# Side-chain edits in a minibinder against a GTA-gp10 family protein

The binder covered a surface of helices and adjoining loops on a GTA-gp10 family protein from Rhodobacterales, where hydrophobic side chains lay among polar and charged ones. The starting design, a 70-residue minibinder, met this surface mainly through its third helix. All structures and binding effects described here were computed, not measured.

Target: MANKVRGEISAKFDGKEMKLVLSTNSICDLEEKTGLGIQDFLDRFRDTSKLNMSDTRLMFWALMLEDCEDATIKDAGRLIDQLKGREHSIMTEAVLAAFPDAEGEPGK

Starting design: SREERFRAFLRLAERRIRENPRRPPDADELAREAGFTDEDIEQFRFRLSYSLFFIAMLSVRRRINRRYLQ

A model of the two together, with the target as the first chain:
Amino acid sequence: MANKVRGEISAKFDGKEMKLVLSTNSICDLEEKTGLGIQDFLDRFRDTSKLNMSDTRLMFWALMLEDCEDATIKDAGRLIDQLKGREHSIMTEAVLAAFPDAEGEPGK
Amino acid sequence: SREERFRAFLRLAERRIRENPRRPPDADELAREAGFTDEDIEQFRFRLSYSLFFIAMLSVRRRINRRYLQ
């Protein structure tokens, strides 16, 4: 059953639909890849003086893993190029969905 | 001023994310509410979209900290 509360985002990659989601497994894979806990990784985006494309690419690599377990870092870079400026909105949606507000109504 | 419009954008973003935690607001829509013209939006699109992501990240950090600081 599709679970829209997980923040699955549909995007095209090489002409095919791909689901992008930040799941528990992809967060763990990201933590293993970077050596950083997820809070510490996300905090790297607070350094606003320069664009951090390497961290953006790592986030998109993690977003791809649920739909493409063999996705590479280079695949993520190509996806970002194909998004043509939508990368920040996708990142926003993904992180908000992955960490829902505990004060809101409980999910099912 | 431009700086005042950016501050208004950030305040609108924070409010909208608080009101609907699972779905981001539309950055162009917020920018227009903050007083940016369509020409400004095209010129500052990267900064506006990254600023929205930054506000989302701050919200996520508070959510994680609340769970952690019980």

Each mutant was built on and compared with the baseline, the best design up to that point. Edits always refer to binder residues.

## 1. L52V + F53E

In helix 3, L52 grazed target T92, while F53 lay against target F45, M91, T92 and V95. The pair was predicted to be severely damaging. The mutant could not be placed reliably on the target. A carboxylate would plausibly be costly in this largely nonpolar site, although L52V may have contributed.

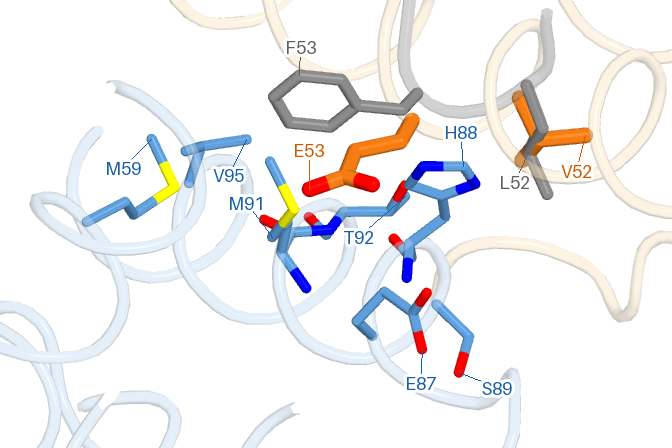
F53E + L52V, laid onto the earlier design's pose near target M91, T92 and V95, with old side chains gray, new ones orange and target residues blue. The close-ups each come from a single predicted structure, whose polar contacts are dashed; the text counts only contacts that most of the models share.

## 2. R22N + R45S

Loop residue R22 only brushed target P100, and R45 in helix 3 had no steady partner. Computed binding went up, and both edits entered the baseline. N22 settled against target P100 and hydrogen-bonded to the backbone of target D101, while S45 stayed unengaged. The shorter amide may have fitted the target loop better, though neither edit was tested alone.

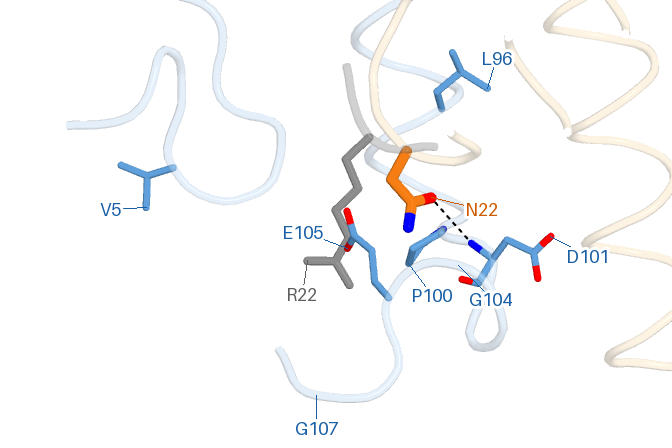
R22N beside target P100, D101 and G104.

## 3. R61Q

R61 in helix 3 formed a salt bridge with target D43 but also sat near the like-charged target R46. The mutant outperformed the baseline in silico and replaced it. Q61 lay against target Q39 and hydrogen-bonded to that residue, its backbone and target D43. A neutral amide probably suited this mixed-charge patch by keeping polar contacts without the repulsion.

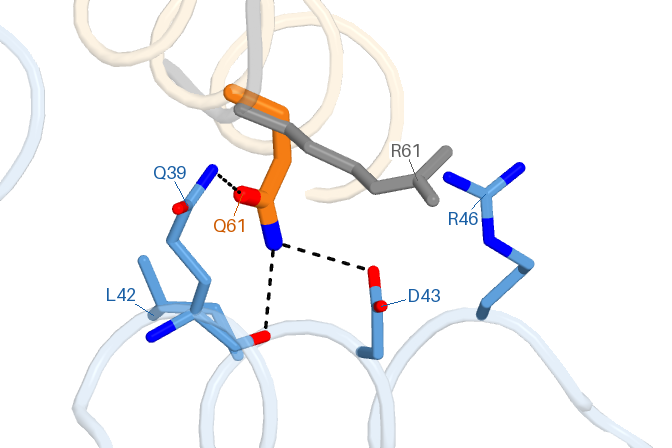
R61Q among target Q39, D43 and R46.

## 4. P24A + F46Y

Loop residue P24 touched target E93, and F46 in helix 3 rested on target L51 and H88. The edits were predicted to be advantageous and were carried forward. A24 reached target T92 as well as E93, Y46 kept the same partners, and binder P21 gained contact with target G104. Removing proline may have let the loop settle closer, but the benefit could not be assigned to either edit.

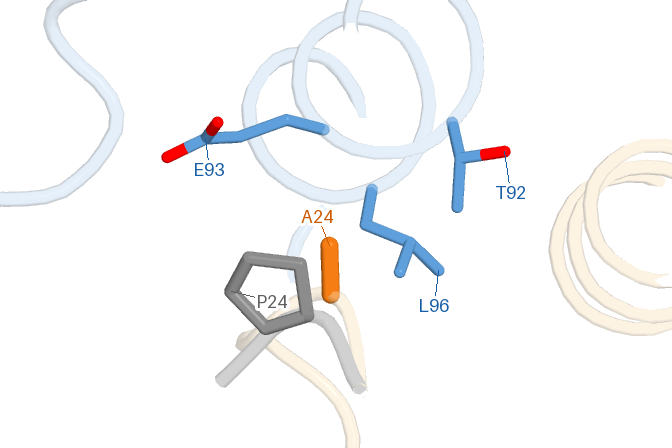
P24A near target T92, E93 and L96.

## 5. I64M + N65H

Late in helix 3, I64 contacted target Q39 and F99, and N65 hydrogen-bonded to that same glutamine. Computed binding went down, so the baseline stood. M64 kept both partners, but H65 only skimmed target Q39. The lost hydrogen bond or methionine's greater flexibility could have been responsible.

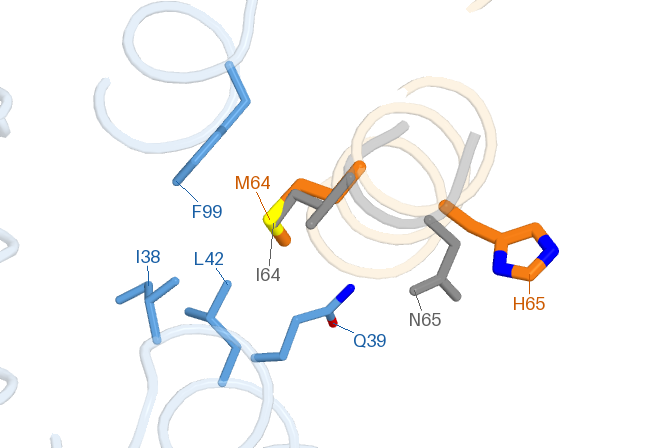
I64M + N65H near target Q39 and F99.

## 6. F53L + I64H

In the baseline, F53 nestled among target F45, M59, M91, T92 and V95, while I64 spanned target Q39 and F99. This mutant underperformed by a wide margin in silico. L53 retained only target M91 and T92, and H64 lost target F99. Leucine probably underfilled the pocket, and the more polar histidine may have been a poor partner for phenylalanine.

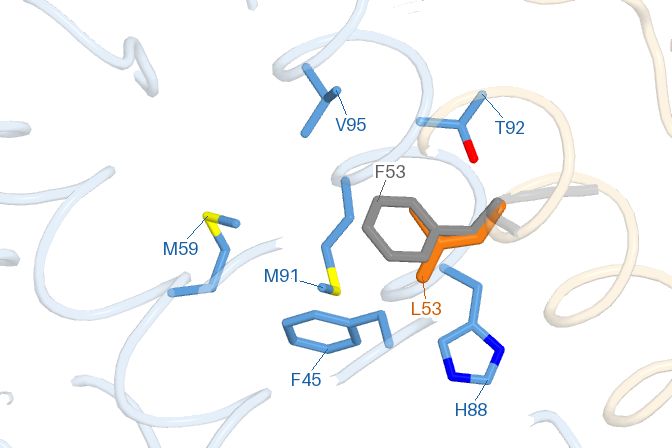
F53L among target F45, M59, M91, T92 and V95.

## 7. Y50F + R67F

In helix 3, Y50 touched target F45, T48 and H88, and R67 hydrogen-bonded to the backbone of target P100. The combination was predicted to be damaging. F50 kept only target H88, adding a hydrogen bond to it through its own backbone, while F67 had no lasting contact. Both edits removed polar groups, and either loss might explain the decline.

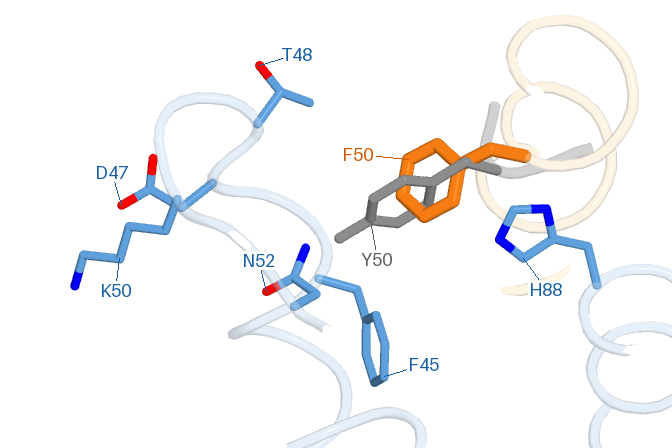
Y50F near target F45, T48 and H88.

## 8. Y46R

The ring of binder Y46 lay against target L51 and H88. With this single edit, computed binding fell. The arginine scarcely reached target H88 and lost L51, and neighboring binder S49 lost its hydrogen bond to that histidine. A flexible, charged chain apparently could not replace a flat aromatic surface.

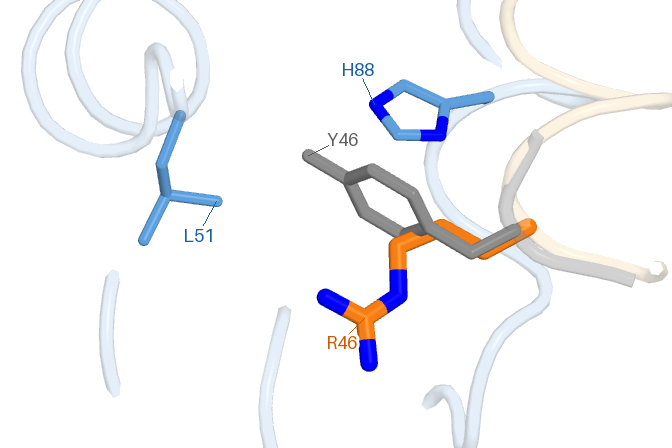
Y46R beside target L51 and H88.

## 9. L58Y + R67F

L58 in helix 3 had only glancing contact with target R46, while R67 bonded to the backbone of target P100. The predicted effect was strongly damaging. Y58 remained marginal, F67 again found no partner, and binder M57 and Q61 lost contacts with target R46 and the Q39 backbone, respectively. The tyrosine may have disturbed its neighbors, but the contacts did not clearly explain so large a drop.

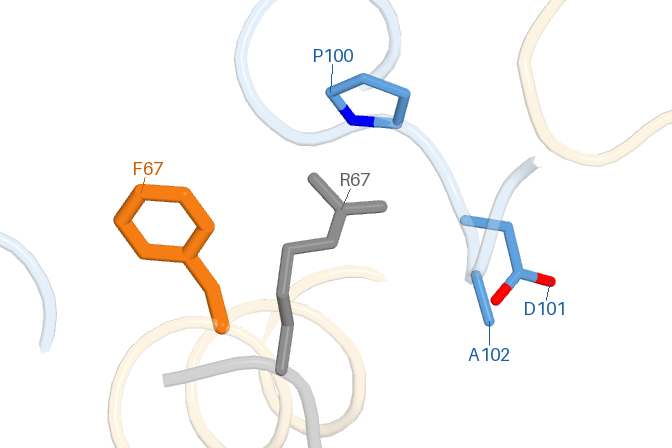
R67F near target P100, D101 and A102.

## 10. Y46E

This edit placed an acid where binder Y46 met target L51 and H88. The mutant underperformed in silico. E46 lost both contacts and sat near the like-charged target E87, and binder S49 again let go of target H88. Because both charges fared worse here, the missing ring was a likelier common cause than repulsion alone.

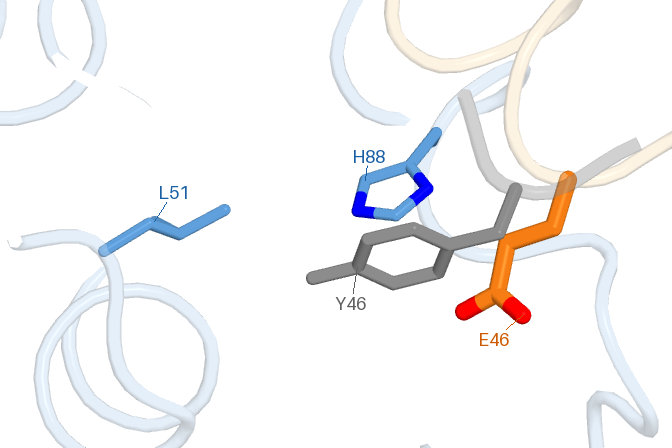
Y46E beside target L51 and H88.

## 11. A24I + M57R

Loop residue A24 touched target T92 and E93, and M57 in helix 3 lay along target L42 and R46. Computed binding dropped sharply. I24 kept only target T92. R57 retained methionine's partners and formed a salt bridge with target D43, but binder Q61 lost its hydrogen bond to that aspartate. The new bridge may not have repaid a positive charge beside target L42 and R46, and isoleucine may have crowded the loop.

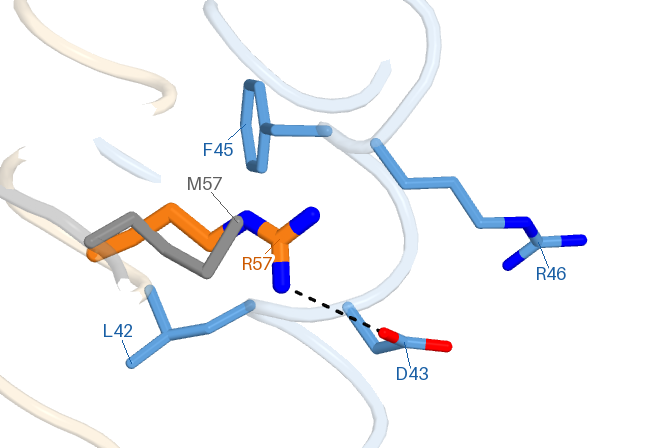
M57R among target L42, D43 and R46.

## 12. S49L + L69A

S49 in helix 3 sat against target H88 and hydrogen-bonded to it, whereas L69, near the C terminus, merely grazed target Q39. These edits were predicted to be damaging. L49 made only faint contacts with target G85, H88, S89 and T92, and A69 had no steady partner. Losing serine's close polar contact seemed the likelier cause, though it was not isolated.

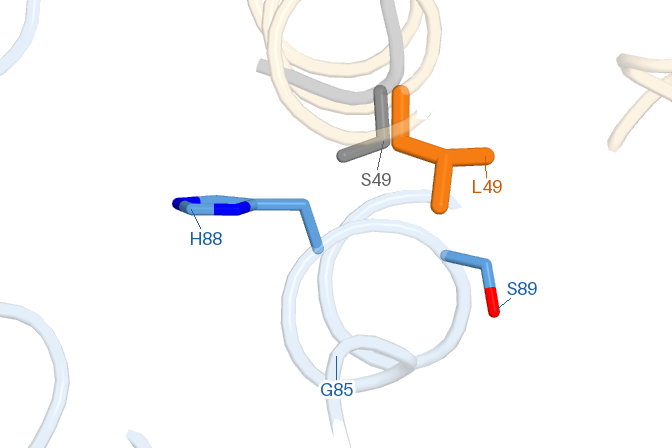
S49L near target G85, H88 and S89.

## 13. N22E + Y46F

Binder N22 touched target P100 and bonded to the backbone of target D101, while Y46 covered target L51 and H88. In silico, the mutant fell short of the baseline. F46 preserved the ring contacts, and E22 stayed against target P100 but lost the hydrogen bond. Glutamate lacks asparagine's side-chain donor and may have been unwelcome beside an acidic loop, although the missing tyrosine hydroxyl could also have mattered.

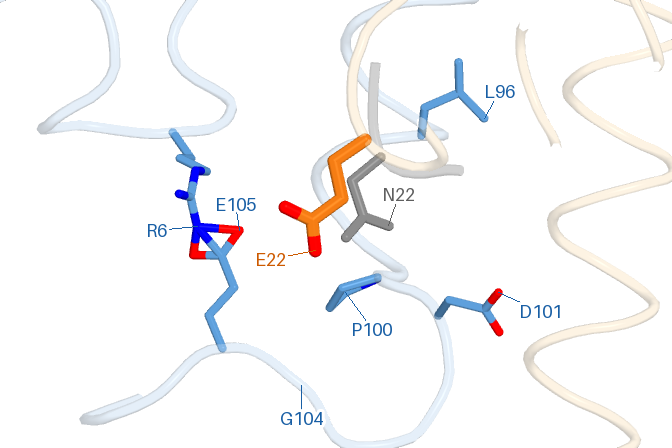
N22E near target P100, D101 and E105.

## 14. Y50A + R63M

Y50 lay against target F45, T48 and H88, and R63, further along helix 3, touched target D101 and bonded to the backbone of target F99. Computed binding went down steeply. A50 kept only target H88, which binder S49 no longer contacted. M63 touched target F99 and D101 without the hydrogen bond. Lost aromatic surface and a lost donor were both plausible costs.

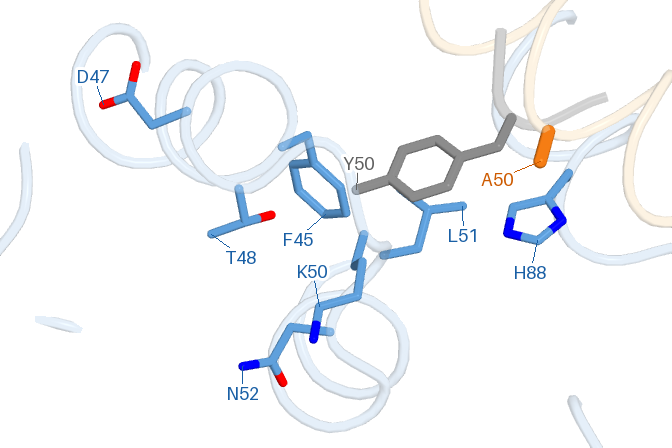
Y50A near target F45, T48 and H88.

## 15. P21E + Y46F

Loop residue P21 rested against target D101 and G104, and Y46 against target L51 and H88. The pair was predicted to be highly damaging. F46 again kept its partners, but E21 had no steady contact, and binder N22 lost its bond to the target D101 backbone. Since mutant 13 shared Y46F and declined less, P21E was the likelier source of the extra loss, perhaps by loosening the loop and bringing like charges together.

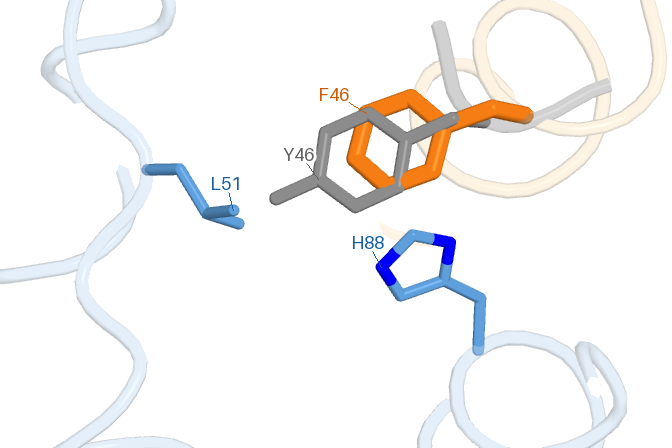
Y46F beside target L51 and H88.

## 16. L52M + I64D

Binder L52 lightly touched target T92, and I64 lay against target Q39 and F99. The mutant greatly underperformed in silico. M52 remained peripheral, while D64 lost both partners. A short, charged side chain probably could not cover the target phenylalanine, consistent with the histidine in mutant 6, though both came with a second edit.

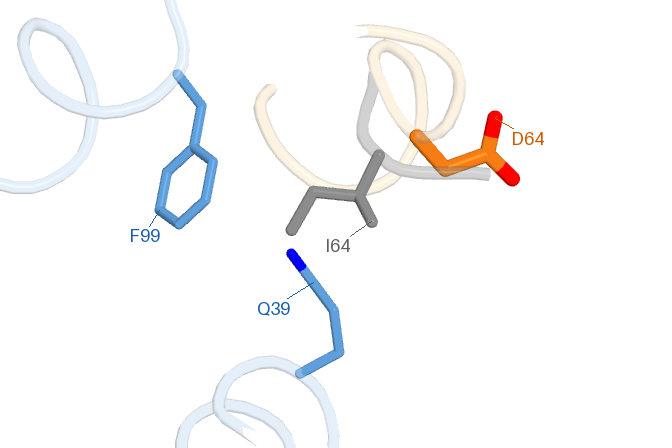
I64D near target Q39 and F99.

## 17. F53Y + R66L

Binder F53 filled the pocket lined by target F45, M59, M91, T92 and V95, and R66, late in helix 3, formed a salt bridge with target D101. Computed binding fell drastically. No dependable binding arrangement emerged, leaving no contacts to interpret. The pocket may have lacked room or a partner for a hydroxyl, but leucine also could not form the salt bridge.

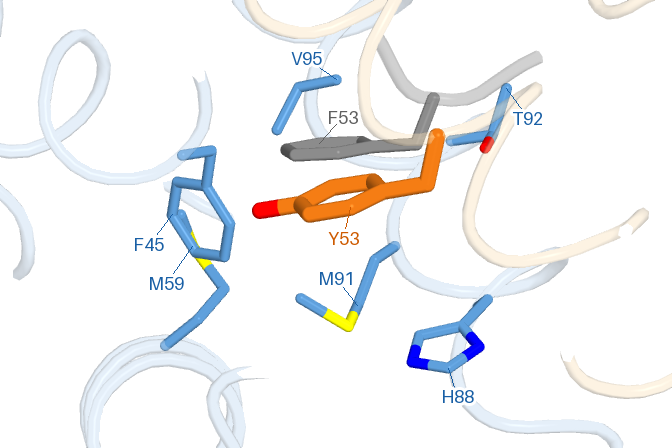
F53Y among target F45, M59, M91, T92 and V95.

## The best design and the target's preferences

The best design was mutant 4, which carried R22N + P24A + R45S + F46Y + R61Q. It far outperformed the starting design in silico, and its interface was predicted with confidence.

Final design: SREERFRAFLRLAERRIRENPNRAPDADELAREAGFTDEDIEQFSYRLSYSLFFIAMLSVQRRINRRYLQ

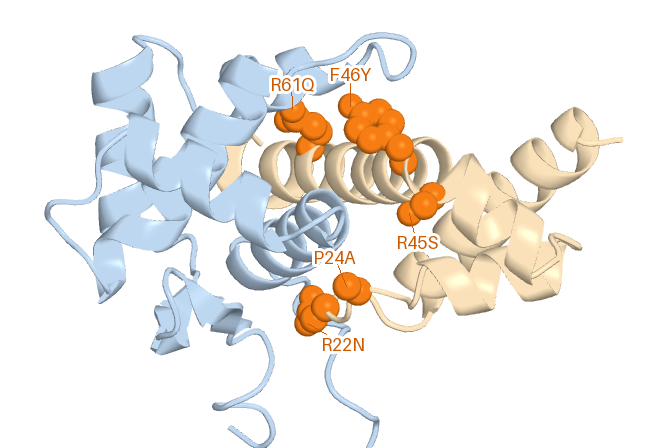
The whole final complex, with the target pale blue, the binder pale orange and side chains that differ from the start shown as orange spheres.

The predictions favored a hydrophobic face on helix 3. Binder F53 occupied its central pocket, and every mutant that replaced it fared far worse, although each carried a second edit. Binder Y46 and Y50 flanked target H88, with single edits supporting an aromatic ring at 46. Binder M57 covered target L42, and I64 covered target F99. Binder F54, A56 and V60 completed this face but were never varied.

Around that face, the predictions favored well-placed polar groups. The clearest case was neutral Q61 among target Q39, D43 and R46. Paired edits also pointed to a small hydroxyl at binder 49 for target H88, an amide at 65 for target Q39, and arginines at 63, 66 and 67 for the target loop from F99 to D101. In the binder's own loop, P21, N22 and a small residue at 24 were preferred.

On this computed evidence, the changes to avoid were charges at binder 46, 53, 57 and 64, acids at 21 and 22, and nonpolar replacements for side chains that hydrogen-bonded to the target.